Client: A tryptophan sits among the hydrophobic side chains of the site on my target, a metal ABC transporter ATP-binding protein from Candidatus Bathyarchaeota. How does my 94-residue minibinder meet that surface?

The target sequence is: MQKAYLIQSWFFLGRREAHRLSTLENEENILKVTDLNVKLQNQPILEHVNFTLKKGTTLSVLGPNGAGKSVMFRVLLNLLPHKGKVEWAEKVKIGYVPQNVAVSDIPISVREFLSIGKNECDPKVALSLVKLNDAKILDKRLGVLSGGELRRVLIAWALIDNPNVLLLDEPTTGVDVGSEEPIFLMLDGVKKSNKMTILLITHDIHIVQEYSDFLLALNKCVTFFGKSAEIANMETQQAIYGEPVCVETVRSEG

The starting binder is: NLWKQFFIILKALKKKADKDDDDDEDIEFFLFMIGYIIREMADNSDNPEEFEEMLEELKELMEAVNDEDFKEFKEILEEFMERFEELVKKIEKQ

Structure prediction before any mutation:
Amino acid sequence: MQKAYLIQSWFFLGRREAHRLSTLENEENILKVTDLNVKLQNQPILEHVNFTLKKGTTLSVLGPNGAGKSVMFRVLLNLLPHKGKVEWAEKVKIGYVPQNVAVSDIPISVREFLSIGKNECDPKVALSLVKLNDAKILDKRLGVLSGGELRRVLIAWALIDNPNVLLLDEPTTGVDVGSEEPIFLMLDGVKKSNKMTILLITHDIHIVQEYSDFLLALNKCVTFFGKSAEIANMETQQAIYGEPVCVETVRSEG
Amino acid sequence: NLWKQFFIILKALKKKADKDDDDDEDIEFFLFMIGYIIREMADNSDNPEEFEEMLEELKELMEAVNDEDFKEFKEILEEFMERFEELVKKIEKQ
Repeated sequence: MQKAYLIQSWFFLGRREAHRLSTLENEENILKVTDLNVKLQNQPILEHVNFTLKKGTTLSVLGPNGAGKSVMFRVLLNLLPHKGKVEWAEKVKIGYVPQNVAVSDIPISVREFLSIGKNECDPKVALSLVKLNDAKILDKRLGVLSGGELRRVLIAWALIDNPNVLLLDEPTTGVDVGSEEPIFLMLDGVKKSNKMTILLITHDIHIVQEYSDFLLALNKCVTFFGKSAEIANMETQQAIYGEPVCVETVRSEG
Repeated sequence: NLWKQFFIILKALKKKADKDDDDDEDIEFFLFMIGYIIREMADNSDNPEEFEEMLEELKELMEAVNDEDFKEFKEILEEFMERFEELVKKIEKQ
């Protein structure tokens, strides 16, 4: 049991199939999180977090720095212990792009990087998925890429094994101002063509309005969970940007 | 050429650990990539149990990074690299 569990636990690292507890009857959800609690170094980081993620939708996560957003991703990837339940649907493959990747010291070309894992994927095909069609990029080292180029390459790597879920942690980190929208336009295209489900950490309300179906506002606890269109409401903006007031699970209209 | 890419990543990871600085923000991503590669090898293997010890060591590496215990990280990484080399030799003989 314990050794088989270890192999299953690593299914959530990178581009791999997830092993899960069955959700009862709701085939429209790909993820259900129930009463999630996390402490790190005896400090409460997440408290009583509840939400669902519907197949084929984008859920954006907003919140201040230190709100527990990236910790939640690590829990969803089975990288951190937790209390409560994290339940994925059957046959989930997760692609993950972390917020911070320092690649300057790595003597690895884009071609070599994109060949990691499955040998069946053509690096040119992977780059075309993210709108990088210049063949010269294959021979560049990761460390000399622009911020936008690096982000597209990381996303290409996450997409190579045909995941049905993407976890994106601030995917425009290091991208020049004004160059963020093209990345989200590309992601929206991938979502539609592959029937992708996306969980997106972002700080940008305009990205939430334009590219998200649902919004989870987080500051240790859930301060809002609902349709992204509700971000225009003053009560919703107060829940996101005002003093932290944790919602009861019943109030989040669950 | 999966084995060549894996060694490149392992060498990069060892070099970062040997520097003994606070440049650990990409160590988690490298461990992430290594975990994916091990999964692919296990999925394509007739004896996936041969990868269980490497997966356990990878978990210990991740815990060492989370605890900022880089002395233990370096020790576990050395054992990990030795086990990987032994496994590659077995596969190449087949």

Consultant: All structures and effects here are computed predictions, and none has been confirmed by experiment.

That tryptophan is target Trp157. The binder's second helix sets Phe29, Met33 and Tyr36 against it, while binder Phe32 rests on target Tyr96. The first helix reaches target Asp105, Ile108 and Ile116, and the third lies along target residues including Trp10 and Leu79.

Client: What happens to the binder with p.Lys16Gln and p.Ile37Leu?

Consultant: The pair is predicted to be neutral. In the first helix, Lys16 gives up its salt bridge to target Asp105, and glutamine only grazes target Ala102, although binder Lys15 now meets the aspartate. In the second helix, leucine lies against target Ile116 as isoleucine does. These exchanges may roughly balance. The starting design remains the parent sequence, the running best on which each round builds.

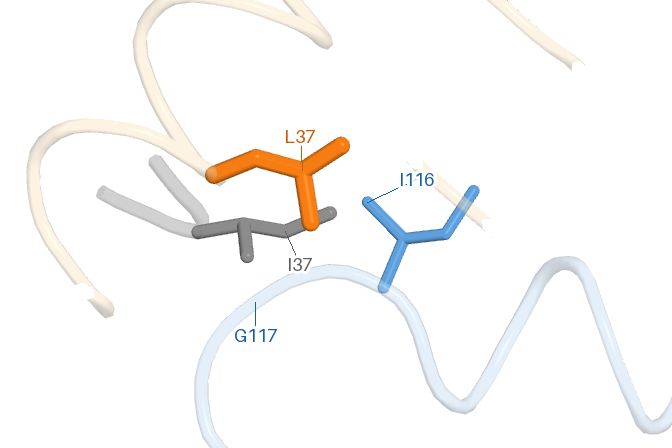
Binder p.Ile37Leu is shown near target Ile116 and Gly117, with the old side chain gray, the new one orange and target residues blue. Dashes in these pictures mark polar contacts in a single prediction; the text goes by what most predictions agree on, which may be fewer bonds.

Client: How about p.Asn66Glu with p.Asp67Glu?

Consultant: This variant outperforms the parent sequence in silico and replaces it. Both positions are in the third helix, where Asn66 only skims the target and Asp67 has no lasting contact. Glu66 lies against target Leu40 and Leu80 and forms a salt bridge with target Arg74. Glu67 meets target Leu40 and Gln41, with hydrogen bonding to the latter that involves the backbone. The extra methylene in each side chain plausibly provides the reach, but neither substitution can be credited alone.

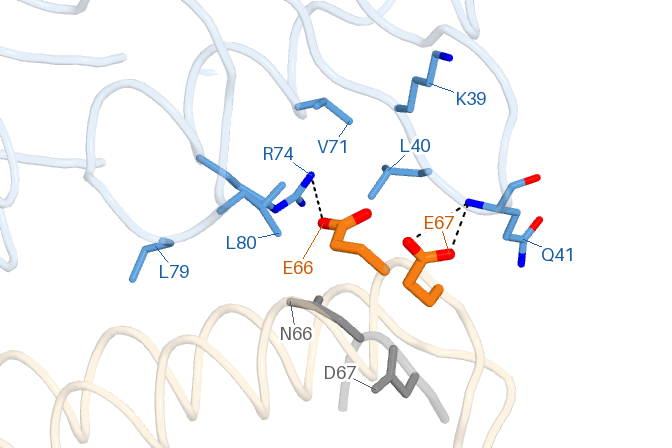
Binder p.Asn66Glu and p.Asp67Glu appear with target residues including Leu40, Gln41, Arg74 and Leu80.

Client: What does p.Met62Pro do?

Consultant: Predicted affinity decreases sharply, so methionine stays. From the third helix, Met62 rests on target Leu79 and Leu80, whereas proline keeps no stable contact. The binder shifts on the target, and its Lys59 loses a hydrogen bond to target Asn78. Proline lacks both methionine's reach and the backbone hydrogen that a helix uses, so lost packing and helix distortion may both contribute.

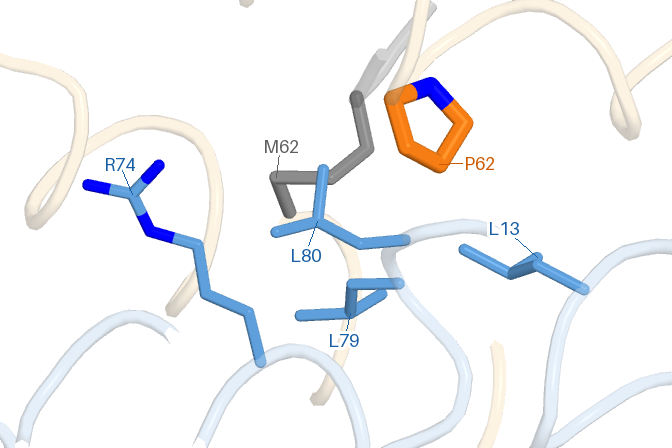
Binder p.Met62Pro is drawn with target Leu13, Arg74, Leu79 and Leu80.

Client: And p.Glu63Val?

Consultant: It ranks far higher and joins the parent sequence. This third-helix position touches target Pro81 before and after the substitution. A compact nonpolar valine probably suits the proline ring better than a charged glutamate does. Elsewhere, binder Phe32 gains contact with target Leu79, while binder Leu55 and Leu58 leave target Trp10, so the effect may extend beyond the local fit.

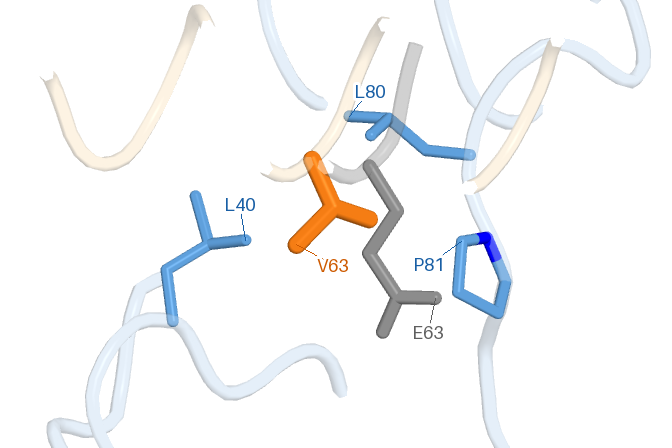
Binder p.Glu63Val is shown beside target Leu40, Leu80 and Pro81.

Client: How does the round with p.Gln5Pro and p.Met62Asp go?

Consultant: Together they are predicted to be strongly deleterious, and neither is kept. In the first helix, Pro5 still touches target Ile116 but lacks glutamine's hydrogen bonds to the backbone of target Ser115 and Gly117. Asp62 forms a salt bridge with target Arg74, yet also puts a charge against target Leu79 and Leu80, where methionine offers a nonpolar surface. Either substitution could be responsible. A new salt bridge does not guarantee a better design.

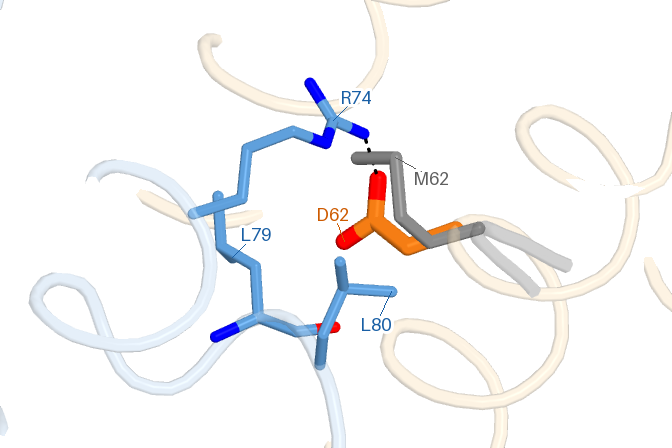
Binder p.Met62Asp appears with target Arg74, Leu79 and Leu80.

Client: What about p.Met62His with p.Glu67Phe?

Consultant: That combination underperforms in silico and is set aside. His62 retains target Leu79 but loses methionine's contacts with target Arg74 and Leu80. Phe67 lies against target Leu40, Gln41 and Gln43, without glutamate's hydrogen bonding to Gln41. Reduced packing at one position and lost polar bonds at the other are both plausible causes, and this round cannot separate them.

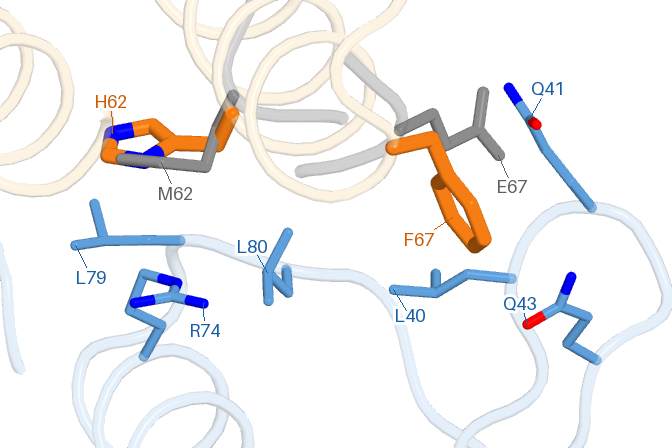
Binder p.Met62His and p.Glu67Phe are drawn with target Leu40, Gln41, Gln43, Arg74, Leu79 and Leu80.

Client: What is the prediction for p.Phe29Met?

Consultant: It is predicted to impair binding, so the parent sequence keeps phenylalanine. In the second helix, Phe29 nestles among target Pro98, Val101, Val103, Phe113 and Leu154. Methionine holds on to only Val101 and Phe113. Being hydrophobic seems insufficient here, probably because a broad ring fills this pocket better than a slender, flexible chain.

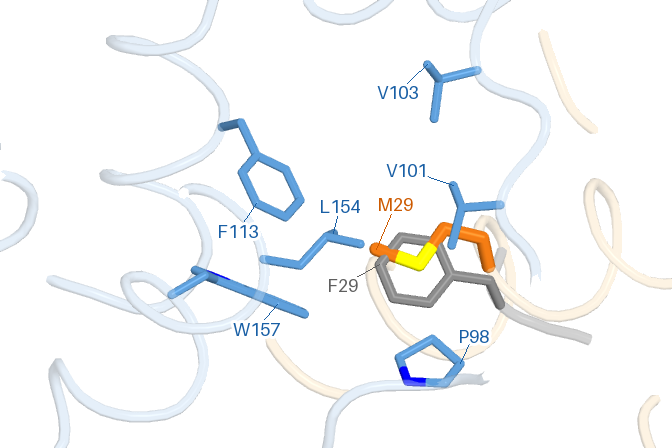
Binder p.Phe29Met is shown among target Pro98, Val101, Val103, Phe113, Leu154 and Trp157.

Client: Where does p.Glu40Thr land?

Consultant: It ranks about level with the parent sequence, which stays as it is. Glu40, in the second helix, rests against target Gly117. Threonine preserves that contact and adds a hydrogen bond to the glycine's backbone, while binder Asn44 gains one to target Asn119. A small polar residue appears acceptable, though the added bonds bring no clear advantage.

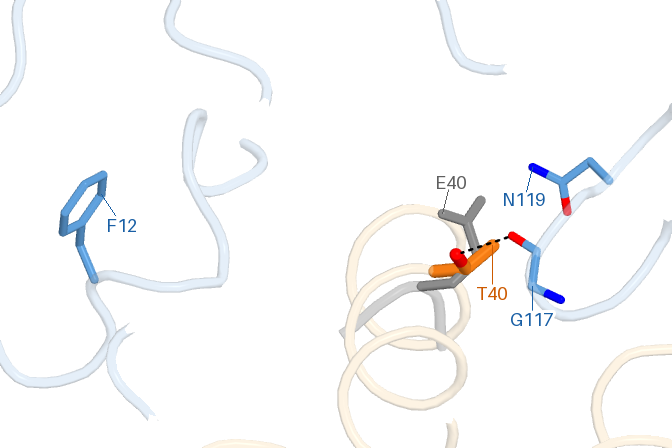
Binder p.Glu40Thr appears near target Phe12, Gly117 and Asn119.

Client: What comes of p.Gln5Asp with p.Phe32Tyr?

Consultant: Predicted affinity increases, and both enter the parent sequence. Asp5 maintains contact with target Ile116 and the hydrogen bond to the backbone of target Gly117, but drops the one to target Ser115. In the second helix, Tyr32 has the same target partners as phenylalanine: Trp10, Leu77, Leu79, Tyr96 and Trp157. Binder Met33 gains target Ile116, while binder Phe29 loses target Phe113. These contacts do not clearly explain the gain or show which substitution supplies it.

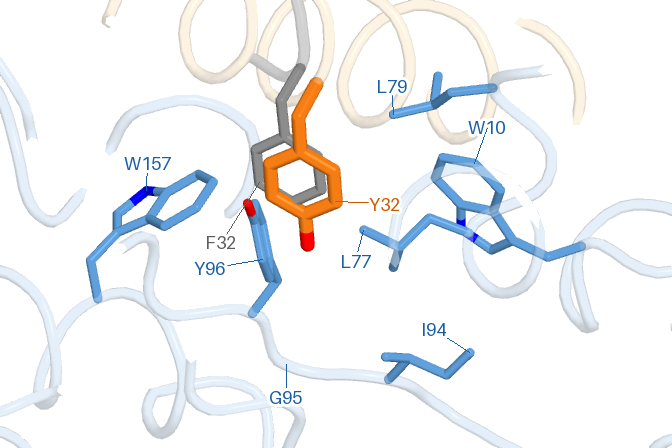
Binder p.Phe32Tyr is drawn with target residues including Trp10, Leu77, Leu79, Tyr96 and Trp157.

Client: And p.Ile8Leu together with p.Ala42Lys?

Consultant: Predicted affinity is essentially unchanged, and neither is carried forward. In the first helix, Leu8 settles against target Ile106 and Ile108, which isoleucine only brushes. Position 42, in the second helix, has no persistent target partner either way. Binder Arg39 and Leu55 lose touch with target Trp10 and Leu13, respectively, which may offset the closer packing.

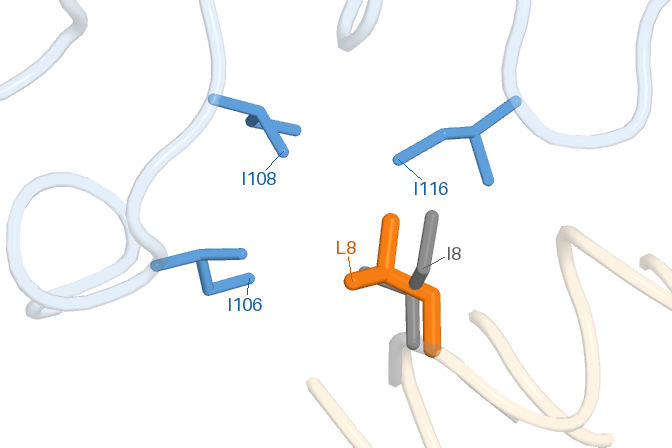
Binder p.Ile8Leu is shown with target Ile106, Ile108 and Ile116.

Client: How does p.Asp43Pro fare?

Consultant: It is predicted to be neutral and is not adopted. Neither residue engages the target steadily, though binder Leu55 again loses target Leu13. Position 43 lies late in the second helix and has no packing to surrender, which may explain why proline is tolerated here and costly at binder position 62.

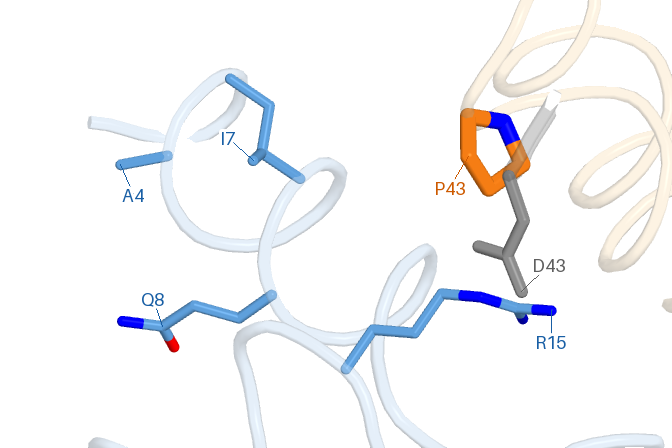
Binder p.Asp43Pro appears with target Ala4, Ile7, Gln8 and Arg15.

Client: What about p.Glu40Asp?

Consultant: This substitution ranks lower, so glutamate remains. In the current parent sequence, Glu40 only grazes target Gly117, and aspartate makes similarly faint contact with target Gly117 and Asn119. The contacts do not account for the drop. Shortening alone is an unlikely explanation, since threonine is tolerated in an earlier parent sequence.

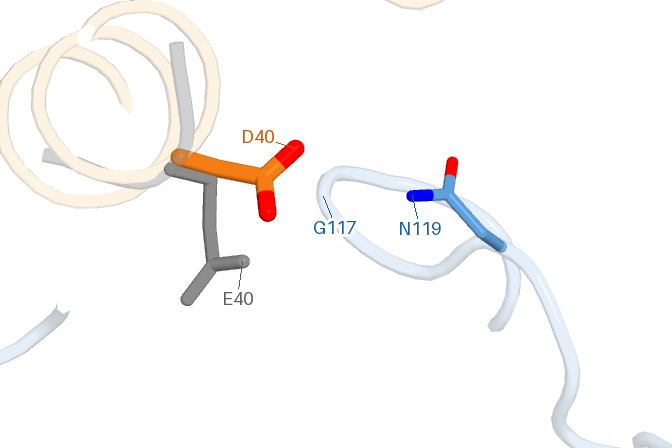
Binder p.Glu40Asp is drawn beside target Gly117 and Asn119.

Client: What happens with p.Phe29Tyr?

Consultant: It performs on a par with the parent sequence in silico, and Phe29 stays. Tyrosine preserves the contacts with target Tyr96, Pro98, Val101, Val103 and Leu154 but loses target Trp157, while binder Tyr36 gains a hydrogen bond to target Lys118. Set beside the methionine result, this suggests that the pocket favors an aromatic ring and can accommodate a hydroxyl.

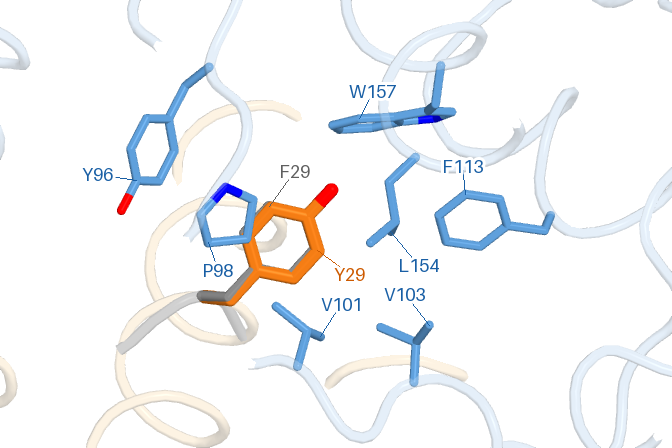
Binder p.Phe29Tyr is shown among target residues including Tyr96, Pro98, Val101, Leu154 and Trp157.

Client: And p.Val65Ser?

Consultant: The ranking hardly moves, and the parent sequence is retained. Neither valine nor serine holds a target contact from this third-helix position. Elsewhere, binder Asp26 is no longer close to the like charge of target Asp105, but binder Arg39 and Leu55 lose some packing. The position itself seems to contribute little to the interface.

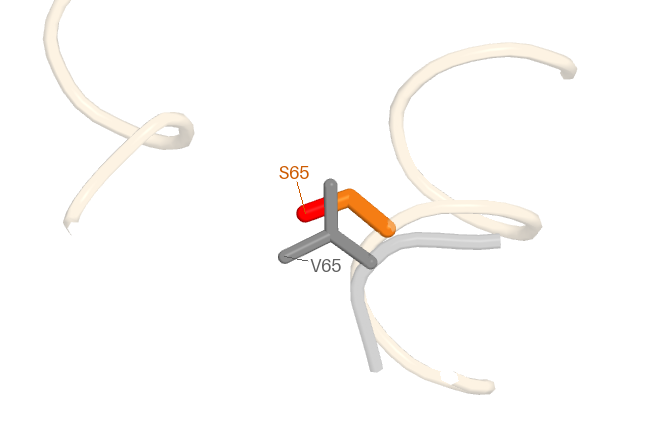
Binder p.Val65Ser is shown with no target residue near enough to draw.

Client: What does combining p.Phe29Tyr and p.Glu40Asp give?

Consultant: The pair is predicted to impair binding and is not kept. Tyr29 again occupies the pocket without touching target Trp157, and Asp40 lacks even glutamate's light contact with target Gly117. On this same parent sequence, tyrosine alone is neutral and aspartate alone ranks lower, so aspartate is the likelier cause, although the mechanism remains unclear.

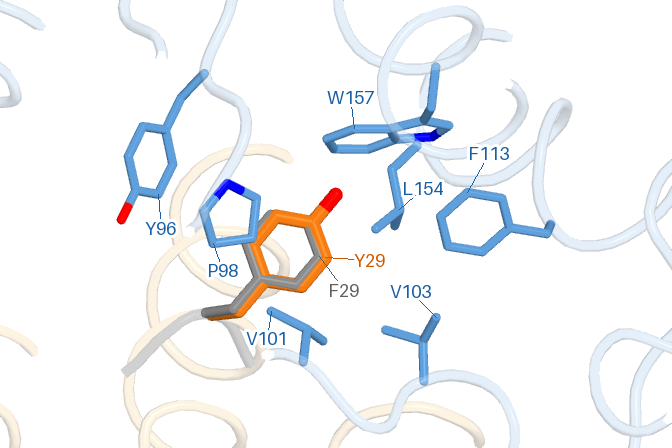
Binder p.Phe29Tyr appears with target Tyr96, Pro98, Val101, Val103, Phe113, Leu154 and Trp157.

Client: Which design is best overall?

Consultant: It is the one carrying p.Gln5Asp, p.Phe32Tyr, p.Glu63Val, p.Asn66Glu and p.Asp67Glu. It ranks far higher than the start, and its interface is predicted with confidence.

Its sequence is: NLWKDFFIILKALKKKADKDDDDDEDIEFFLYMIGYIIREMADNSDNPEEFEEMLEELKELMVAVEEEDFKEFKEILEEFMERFEELVKKIEKQ

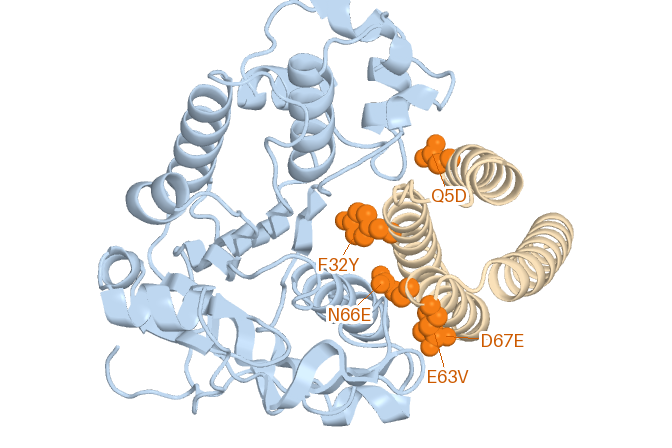
The whole final complex shows the target in pale blue and the binder in pale orange, with side chains that differ from the start as orange spheres.

Client: So what does this target want from a binder?

Consultant: The predictions favor a largely aromatic second-helix face around target Trp157. On the binder, that means phenylalanine or tyrosine at 29, alongside Tyr32, Met33 and Tyr36, which also hydrogen-bonds to target Asp161. Positions 33 and 36 are never varied, so their role is inferred from contacts. In the first helix, Asp5 bonds to the backbone of target Gly117, though its benefit is seen only together with Tyr32.

On the third helix, the predictions favor methionine at 62 against target Leu79 and Leu80, and valine at 63 against target Pro81, the clearest gain from a single substitution. They also favor glutamates at 66 and 67, as a pair, reaching target Arg74 and Gln41.

They argue against methionine at binder position 29, aspartate at 40 and proline at 62. Aspartate or histidine at 62, proline at 5 and phenylalanine at 67 are also suspect, although each appears only in a paired substitution.